# Designing an antibody Fv against an HTH cro/C1-type domain

An arginine stands out on one helix of this target, a positive charge just beyond a run of acidic side chains. The target is an HTH cro/C1-type domain-containing protein, and the binder is an antibody Fv. All structures and binding changes here are a model's predictions, not experimental observations.

Target sequence: MAIRISLDEVMERSGVSVSGLAERIGITAANLSILKNNRARAVRFSTLSAICRELGCQPGDLLRFVPDAEGPQVGGAEDGD

Starting Fv: VH: EVQLVESGGGLVKPGGSLRLSCAASGFTLSEHHMSWVRQTPEKRLEWVATIIAYGLTRYFPDSVQGRFTISRDNAKNSLYLQMNSLRAEDTAVYYCARIYYRGFESYFDSWGQGTTVTVSS VL: DIVMTQTPLSLSVTPGQPASISCKSSQSLVSSRGRNYLNWYLQKPGQSPQLLIYLASKRASGVPDRFSGSGSGTDFTLKISRVEAEDVGVYYCLQTLRMTTTFGGGTKVEIK

Predicted structure:
């Protein structure tokens, strides 16, 4: 799988914490951390939409096709409640 | 074409208040991060406020934190800077600026002509 | 706050000669993913600032290739290989590592 998740860098630049963003978008900090650390195998459109609204970005700022990048990591998880 | 037009500058005494306006045309203002940047008489550029696209999160430097507020009115496609407890060091030309923010690219891509604020007794 | 220090404060350059401007930051501008969030702007007389370089080394659209940016971490350089009359103005570096962005003090470039 060659989809790279760039949430970590977007959060870094925005100065938001994992716990703070997770609370605002209504998911657990653990699930957001999986997404932030590029370990998620899936993301709900509702979660993606909430992140984009909170960070002022587009889905394409968070998701990038990289032909030679690593796929999902072993034990990756969907984002969630 | 993109245009940003600032207004509301003027002369004000220390401790006073002033509200700057920025009318945007050629684009939807709420879809972009928007900033105020000021240029001092010494020609230094200082960022003073940002409001993020789509939402209400705002950022300020320590020098104006608690004294300045940034807001927008989506219906009027306008950005505002409320400045309270003004000090002599707030004297500057205030620019409204749009931020291009896509992927890992982030920069001011459009600026207005500026409006002058003078804080003097 | 991340403090940005530019040197020199001014340059007087013979047309066709190179120029070099230094920008130093009080903290590393490298993100966790290795990107250097440093931009260069030029403000020509009577105009608002215009982007020259972003991400330390990438030229903005329409910027001549005589402009180049380099550096990493805390030390950055803007070079103009051959200064032309249209290059006069004040050059600013700007960190965008954080939304709480800060500018360098500016470098005035003149033709002598």
């Amino acid at each position: 799988m060659a989809i790279r998740i760039s949430l970590d860098e977007v959060m870094e630049r925005s100065g938001v914490s994992v716990s703070g963003l997770a609370e605002r978008i209504g998911i657990t900090a653990a699930n957001l951390s999986i997404l932030k650390n590029n370990r998620a195998r899936a993301v709900r459109f509702s979660t993606l939409s909430a992140i984009c609204r909170e960070l002022g970005c587009q889905p394409g700022d968070l998701l990038r096709f990289v032909p030679d990048a690593e796929g999902p990591q072993v034990g990756g998880a969907e984002d969630g409640d | 074409e993109v245009q940003l037009v600032e207004s509301g500058g003027g002369l004000v005494k220390p401790g006073g208040s002033l509200r700057l306006s920025c009318a945007a045309s050629g684009f939807t203002l709420s879809e972009h991060h928007m900033s105020w940047v000021r240029q001092t008489p010494e020609k230094r550029l200082e960022w003073v406020a940002t409001i993020i696209a789509y939402g209400l999160t705002r950022y300020f430097p320590d020098s104006v934190q608690g004294r300045f507020t940034i807001s927008r009115d989506n219906a009027k496609n306008s950005l505002y800077l409320q400045m309270n407890s003004l000090r002599a060091e707030d004297t500057a030309v205030y620019y409204c600026a749009r931020i291009y923010y896509r992927g890992f690219e982030s920069y001011f891509d459009s600026w207005g002509q500026g409006t002058t604020v003078t804080v003097s007794s | 706050d991340i403090v940005m220090t530019q040197t020199p404060l001014s340059l007087s350059v013979t047309p066709g000669q190179p120029a070099s401007i230094s920008c130093k930051s009080s903290q590393s501008l490298v993100s966790s993913r290795g990107r250097n969030y440093l931009n260069w702007y030029l403000q020509k007389p009577g105009q608002s600032p215009q982007l020259l370089i972003y991400l330390a080394s990438k030229r903005a659209s329409g910027v001549p290739d005589r402009f180049s940016g380099s550096g990493s971490g805390t030390d950055f350089t803007l070079k103009i290989s051959r200064v032309e009359a249209e290059d006069v103005g004040v050059y600013y570096c700007l960190q965008t590592l954080r939304m709480t962005t800060t500018f360098g003090g500016g470098t005035k470039v003149e033709i002598k």

Numbering is sequential along each chain. Binder residues carry the label VH or VL, and unlabelled residues belong to the target.

At the start, CDR-L1 faces Asp8, Glu9 and Glu12. The arginine, Arg13, hydrogen-bonds to VH Ser106 and the CDR-L3 backbone. CDR-H2 covers Leu55, Gly56 and Gln58, while CDR-H3 reaches Asp61. Each mutant is compared with the parent, the best design up to that point.

## 1. VH Y54G + VH Y101S + VL S31T + VL R33L

With VH Y54G + VH Y101S + VL S31T + VL R33L, predicted affinity falls sharply. In the parent, VH Tyr54 lies against Gly56 and hydrogen-bonds to Gln58, while VH Tyr101 only grazes the target. VL Ser31 hydrogen-bonds to Glu9, and VL Arg33 forms a salt bridge with Asp8.

The mutant cannot be placed reliably, so its contacts are unknown. Removing two rings and a charge is plausibly costly, but no single substitution can be blamed.

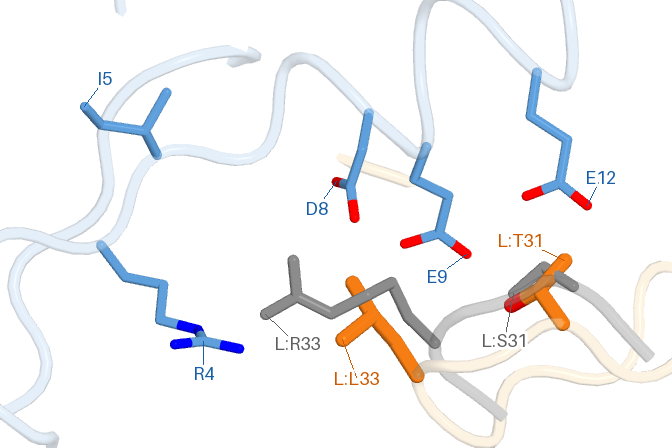
VL R33L and VL S31T, laid onto the parent's pose near Asp8, Glu9 and Glu12, with old side chains gray, new ones orange and target residues blue. Dashes in these pictures mark polar contacts in a single prediction; the discussion ignores those that don't recur across predictions.

## 2. VH Y54N

VH Y54N alone gives a poorer predicted binder, with an uncertain binding orientation. Asparagine can hydrogen-bond, but it is shorter than tyrosine and has no ring. Gly56 lacks a side chain, leaving backbone that a flat ring can cover, and losing that cover is a likely cost.

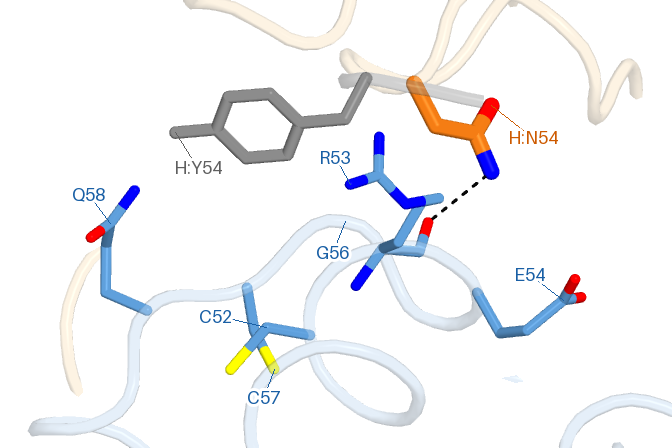
VH Y54N near Gly56, Cys57 and Gln58.

## 3. VH Y59T

Computed binding goes down with VH Y59T. The tyrosine, in CDR-H2, rests against Ser14 and hydrogen-bonds to its backbone. Threonine keeps a hydroxyl but makes no lasting contact, apparently for lack of reach. Packing also disappears between VH Ile52 and Leu55, and between VL Arg35 and Glu9.

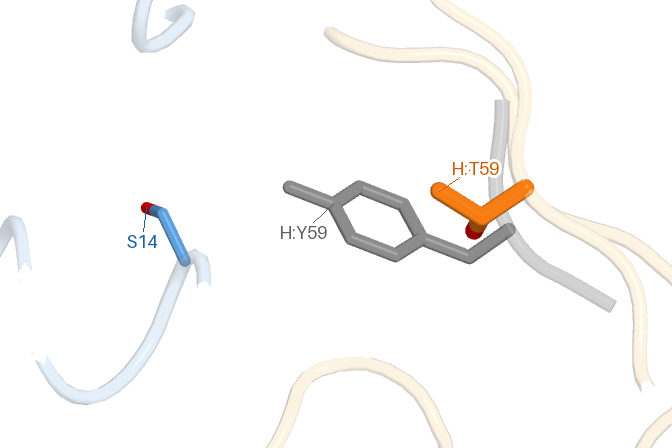
VH Y59T beside Ser14.

## 4. VH Y54N + VL R33K

Pairing VH Y54N + VL R33K lowers predicted affinity, and the model finds no dependable arrangement for the complex. Lysine preserves the positive charge that faces Asp8 in the parent. Since the asparagine is already unfavorable alone, this mutant says little about the lysine.

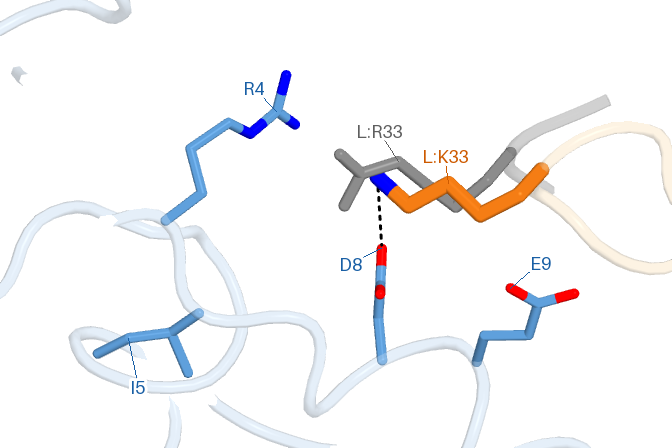
VL R33K near Arg4, Asp8 and Glu9.

## 5. VH F104Y + VL S32Y

The mutant VH F104Y + VL S32Y is a much poorer predicted binder. In the parent, VH Phe104 of CDR-H3 sits against Ser6 and Glu9, and VL Ser32 hydrogen-bonds to Glu12 through both backbone and side chain. A ring might crowd the serine's site, or the added hydroxyl at VH 104 might fit badly. With no trustworthy structure, both remain guesses.

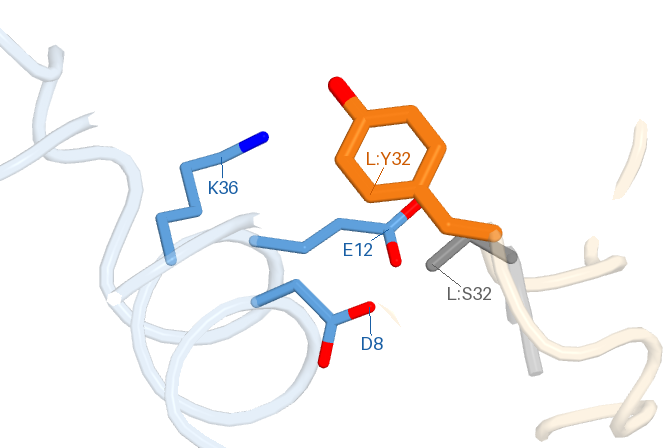
VL S32Y near Asp8, Glu12 and Lys36.

## 6. VH L56D + VH Y101W + VL R33K + VL R98F

Predicted affinity rises with VH L56D + VH Y101W + VL R33K + VL R98F. VH Trp101 settles against Arg13, which the tyrosine only brushed. In CDR-L3, VL Phe98 leans on Glu12, where the arginine made slight contact, and the VL Leu97 backbone gains a hydrogen bond to Arg13. Rings suit such long charged side chains because they can cover their methylene groups.

VL Lys33 keeps the Asp8 salt bridge and, in this structure, avoids the arginine's close approach to the like-charged Arg4. VH 56 stays off the target. Credit cannot be divided, and all four substitutions pass into the new parent.

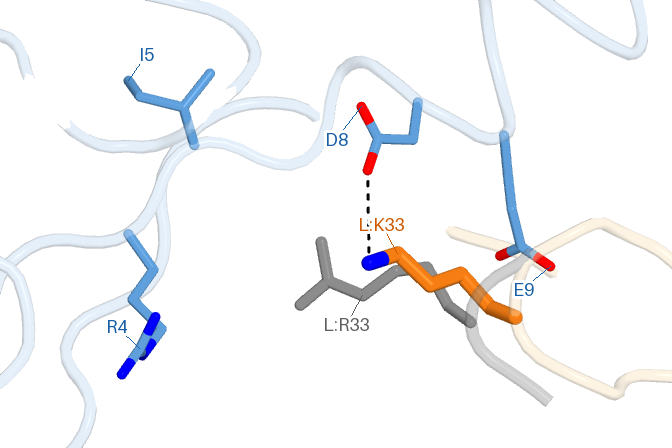
VL R33K with Arg4, Asp8 and Glu9.

## 7. VH G55D + VL Y37L

After VH G55D + VL Y37L, computed binding goes down steeply, and the complex has no well-defined geometry. The parent's VL Tyr37 hydrogen-bonds to Glu9 and lies against both Glu9 and Arg13. Leucine cannot make that side-chain bond. VH Gly55 only skims Arg53, but replacing a glycine can strain a loop, so either substitution could be responsible.

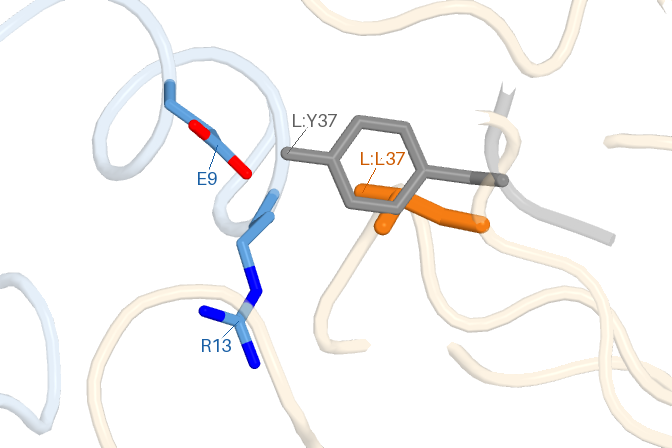
VL Y37L beside Glu9 and Arg13.

## 8. VH I52L

VH I52L makes a better predicted binder. Isoleucine contacts Leu55, whereas leucine, branching one carbon farther out, covers Gly56 as well. Nearby, VH Tyr54 adds packing against Gln58, and VH Thr57 hydrogen-bonds to the Glu54 backbone.

The VH Gly103 backbone bond to Asp61 and the VL Lys33 salt bridge to Asp8 drop out, but the closer fit of CDR-H2 seems to outweigh them. Leucine is carried forward.

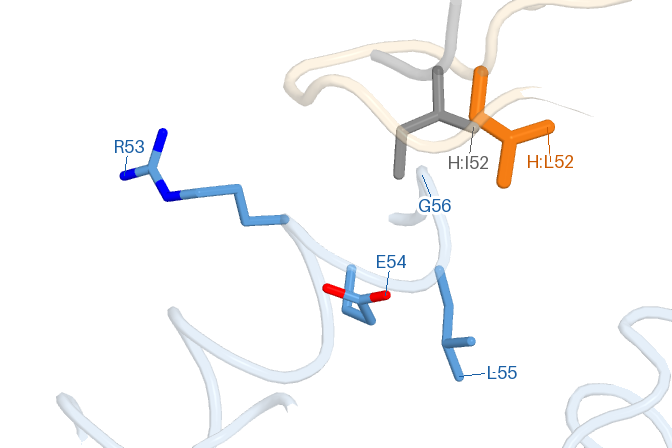
VH I52L near Glu54, Leu55 and Gly56.

## 9. VH H32Y + VH Y54F + VH F104V + VL K33R

For VH H32Y + VH Y54F + VH F104V + VL K33R, predicted affinity falls. VH Phe54 still covers Gly56 and Cys57 but loses the tyrosine's contacts with Gln58. VL Arg33 restores the Asp8 salt bridge. VH 104 only brushes the target with either side chain, and VH 32 stays clear of it. These mixed changes identify no single cause.

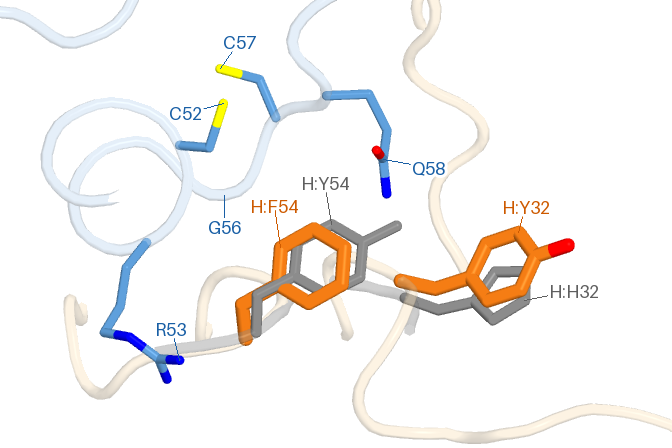
VH Y54F and VH H32Y, shown with Gly56, Cys57 and Gln58.

## 10. VH Y54N + VH G103H

Combining VH Y54N + VH G103H sends computed binding far down. VH Asn54 contacts Arg53 and hydrogen-bonds to its backbone, abandoning the stretch from Gly56 to Gln58. Other CDR-H2 contacts go too: VH Leu52 with Leu55, VH Thr57 with Glu54, and the packing of VH Tyr59 against Ser14.

Meanwhile, the VH His103 backbone bonds to Asp61, and salt bridges form from VH Arg102 to Asp61 and from VL Lys33 to Asp8. The disruption of CDR-H2 probably dominates, consistent with the earlier asparagine mutants.

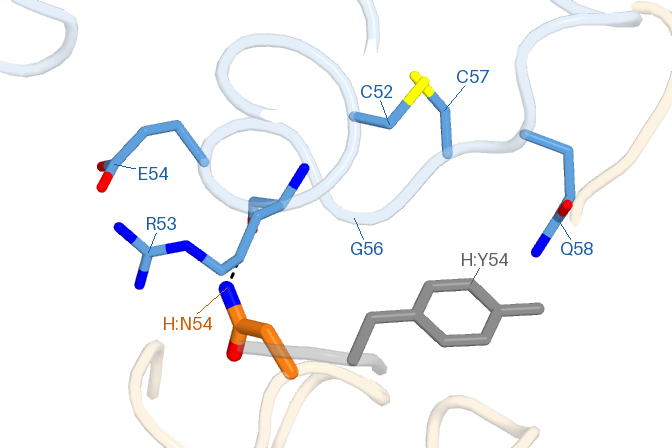
VH Y54N near Arg53, Gly56 and Gln58.

## 11. VH L52Y + VH T57R + VH W101Q + VL T96Y

VH L52Y + VH T57R + VH W101Q + VL T96Y yields a far poorer predicted binder, whose placement is unresolved. Larger side chains replace VH Leu52, over Leu55 and Gly56, and VH Thr57, at the Glu54 backbone. Near Arg13, the lightly touching VH Trp101 is removed, and VL 96, whose backbone bonds to that arginine, gains a ring. Crowding at either patch is plausible but unproven.

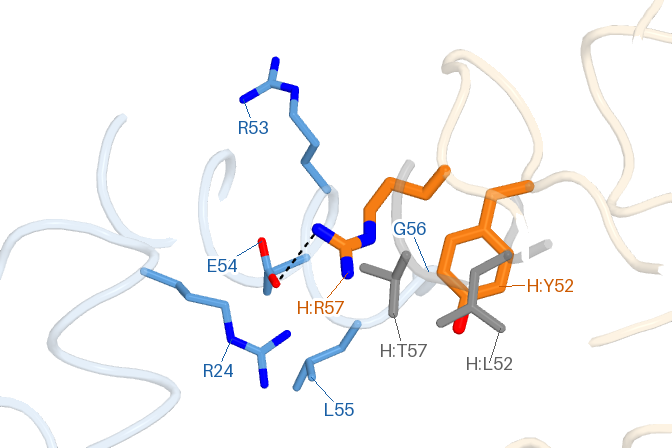
VH L52Y and VH T57R near Arg24, Glu54, Leu55 and Gly56.

## 12. VH T57Q + VH G103E

A large fall in predicted affinity follows VH T57Q + VH G103E. The longer VH Gln57 loses threonine's hydrogen bond to the Glu54 backbone. VH Glu103 gains a backbone bond to Asp61, and VL Lys33 regains its salt bridge with Asp8. However, glutamate brings negative charge near Asp61, so repulsion may add to the cost of the lost bond.

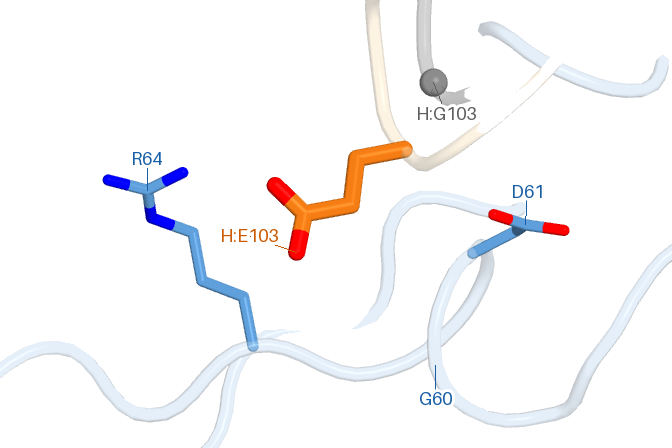
VH G103E near Gly60, Asp61 and Arg64.

## 13. VH I99Y + VH G103H

With VH I99Y + VH G103H, computed binding goes up greatly. The VH His103 backbone hydrogen-bonds to Asp61, which glycine only grazed. Its neighbor VH Arg102 forms a salt bridge with Asp61 and lies against Gln58, while VL Tyr37 gives up its packing against Glu9.

The same salt bridge appears with histidine in mutant 10, but not with glutamate in mutant 12, suggesting that histidine helps position CDR-H3. Here VH Tyr54 is also retained. VH 99 makes no persistent target contact before or after, yet tyrosine could support the loop from within, so histidine cannot take sole credit. Both substitutions join the parent.

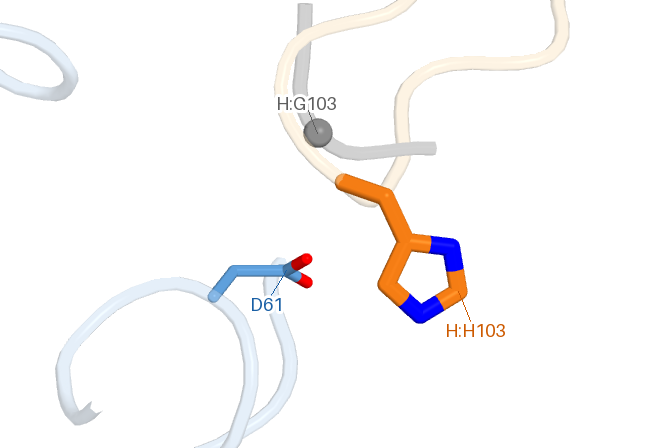
VH G103H beside Asp61.

## 14. VH L52Y + VH T57N + VH S106Q + VL F98L

The combination VH L52Y + VH T57N + VH S106Q + VL F98L is a markedly poorer predicted binder. VH Tyr52 keeps Leu55 and bonds to Ser14, but leaves Gly56. VH Asn57 adds a hydrogen bond to Glu54, and VH Gln106 keeps serine's bond to Arg13 while adding packing.

VL Leu98, however, scarcely reaches Glu12 and Arg13, which phenylalanine covers. Also lost are the VL Thr96 backbone bond to Arg13 and the packing of VH Tyr59 against Ser14 and VH Trp101 against Val10. The new polar contacts apparently cannot repay these losses.

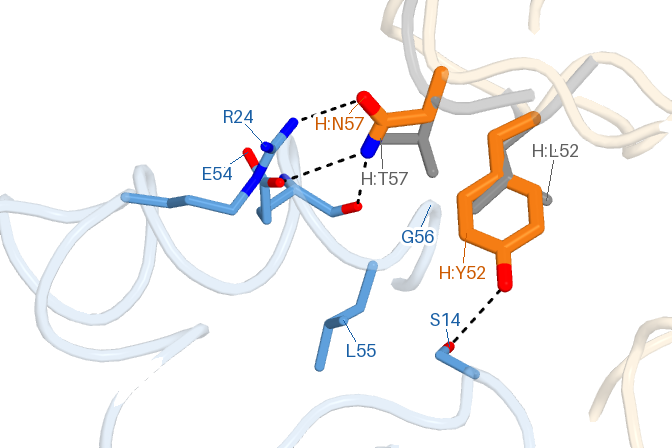
VH L52Y and VH T57N near Ser14, Glu54, Leu55 and Gly56.

## 15. VH Y54F

VH Y54F leaves predicted affinity essentially unchanged. The hydrogen bond to Gln58 disappears, but the ring still covers Gly56 and Cys57 and now rests against Gln58. Set beside the asparagine result, this suggests that the ring matters more than the hydroxyl. The parent keeps tyrosine.

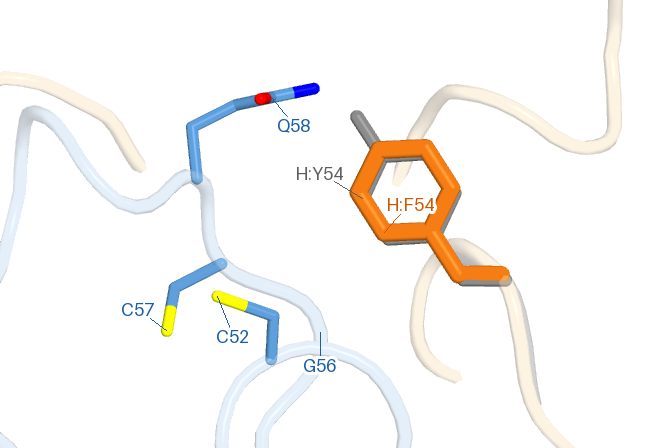
VH Y54F with Gly56, Cys57 and Gln58.

## 16. VH H32Y + VH L52P + VL K33G + VL R35N

Computed binding goes down heavily for VH H32Y + VH L52P + VL K33G + VL R35N. In this parent, VL Lys33 pairs with Asp8, despite lying close to Arg4 again, and VL Arg35 pairs with Glu9. Both salt bridges vanish, leaving a glycine backbone bond and a faint asparagine contact with Glu9.

VH Pro52 loses Leu55 and Gly56, and neighboring CDR-H2 contacts with Glu54 and Cys57 go too. VH Phe104 trades Val10 for Asp61, while VH 32 remains away from the target. Damage at both the acidic helix and the CDR-H2 patch probably contributes.

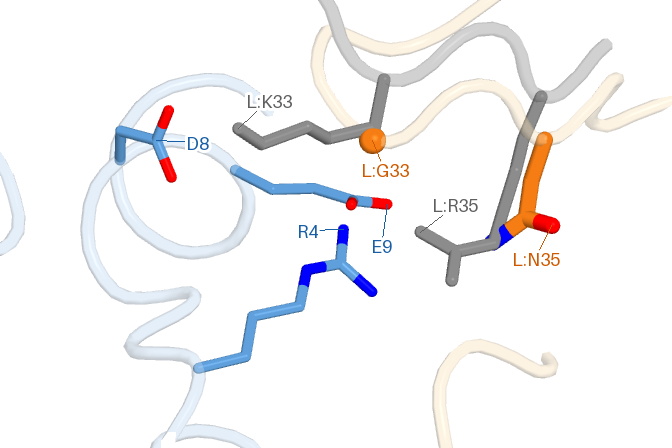
VL K33G and VL R35N near Arg4, Asp8 and Glu9.

## What the predictions favor

The best design is mutant 13, a far better predicted binder than the start, with a confidently modelled interface. It carries VH I52L + L56D + I99Y + Y101W + G103H and VL R33K + R98F.

Final Fv: VH: EVQLVESGGGLVKPGGSLRLSCAASGFTLSEHHMSWVRQTPEKRLEWVATILAYGDTRYFPDSVQGRFTISRDNAKNSLYLQMNSLRAEDTAVYYCARYYWRHFESYFDSWGQGTTVTVSS VL: DIVMTQTPLSLSVTPGQPASISCKSSQSLVSSKGRNYLNWYLQKPGQSPQLLIYLASKRASGVPDRFSGSGSGTDFTLKISRVEAEDVGVYYCLQTLFMTTTFGGGTKVEIK

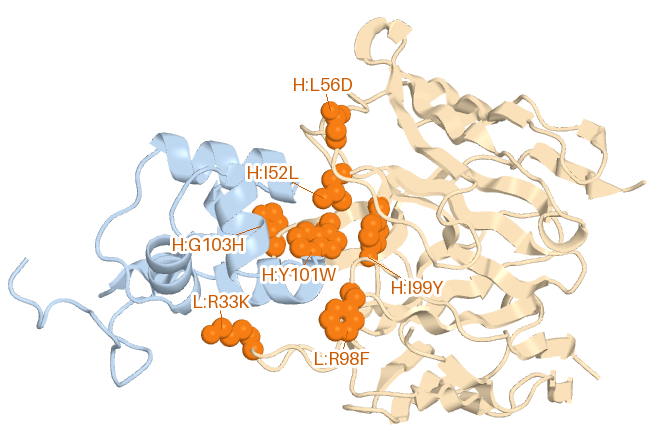
The final complex, with the target pale blue, the binder pale orange and side chains that differ from the start as orange spheres.

Single substitutions give the firmest lessons. Along the target's Leu55 to Gln58 stretch, the predictions favor leucine at VH 52 and an aromatic ring at VH 54, either tyrosine or phenylalanine. At VH 59, they favor tyrosine's reach to Ser14.

The remaining preferences come from combinations and are less certain. Arg13 is best served by rings at VH 101, VL 37 and VL 98, with hydrogen bonds from VH Ser106 and the CDR-L3 backbone. The acidic face of Asp8, Glu9 and Glu12 suits positive charges at VL 33 and VL 35 and serines at VL 31 and VL 32. The Glu54 backbone suits VH Thr57, and Asp61 suits VH Arg102 and His103, in a loop that also carries VH Tyr99.

The predictions argue against short polar replacements at VH 54 and VH 59. More tentatively, they disfavor tyrosine or proline at VH 52, an acid at VH 103, and stripping positive charge from CDR-L1. Across this site, extra hydrogen bonds do not appear to compensate for lost packing.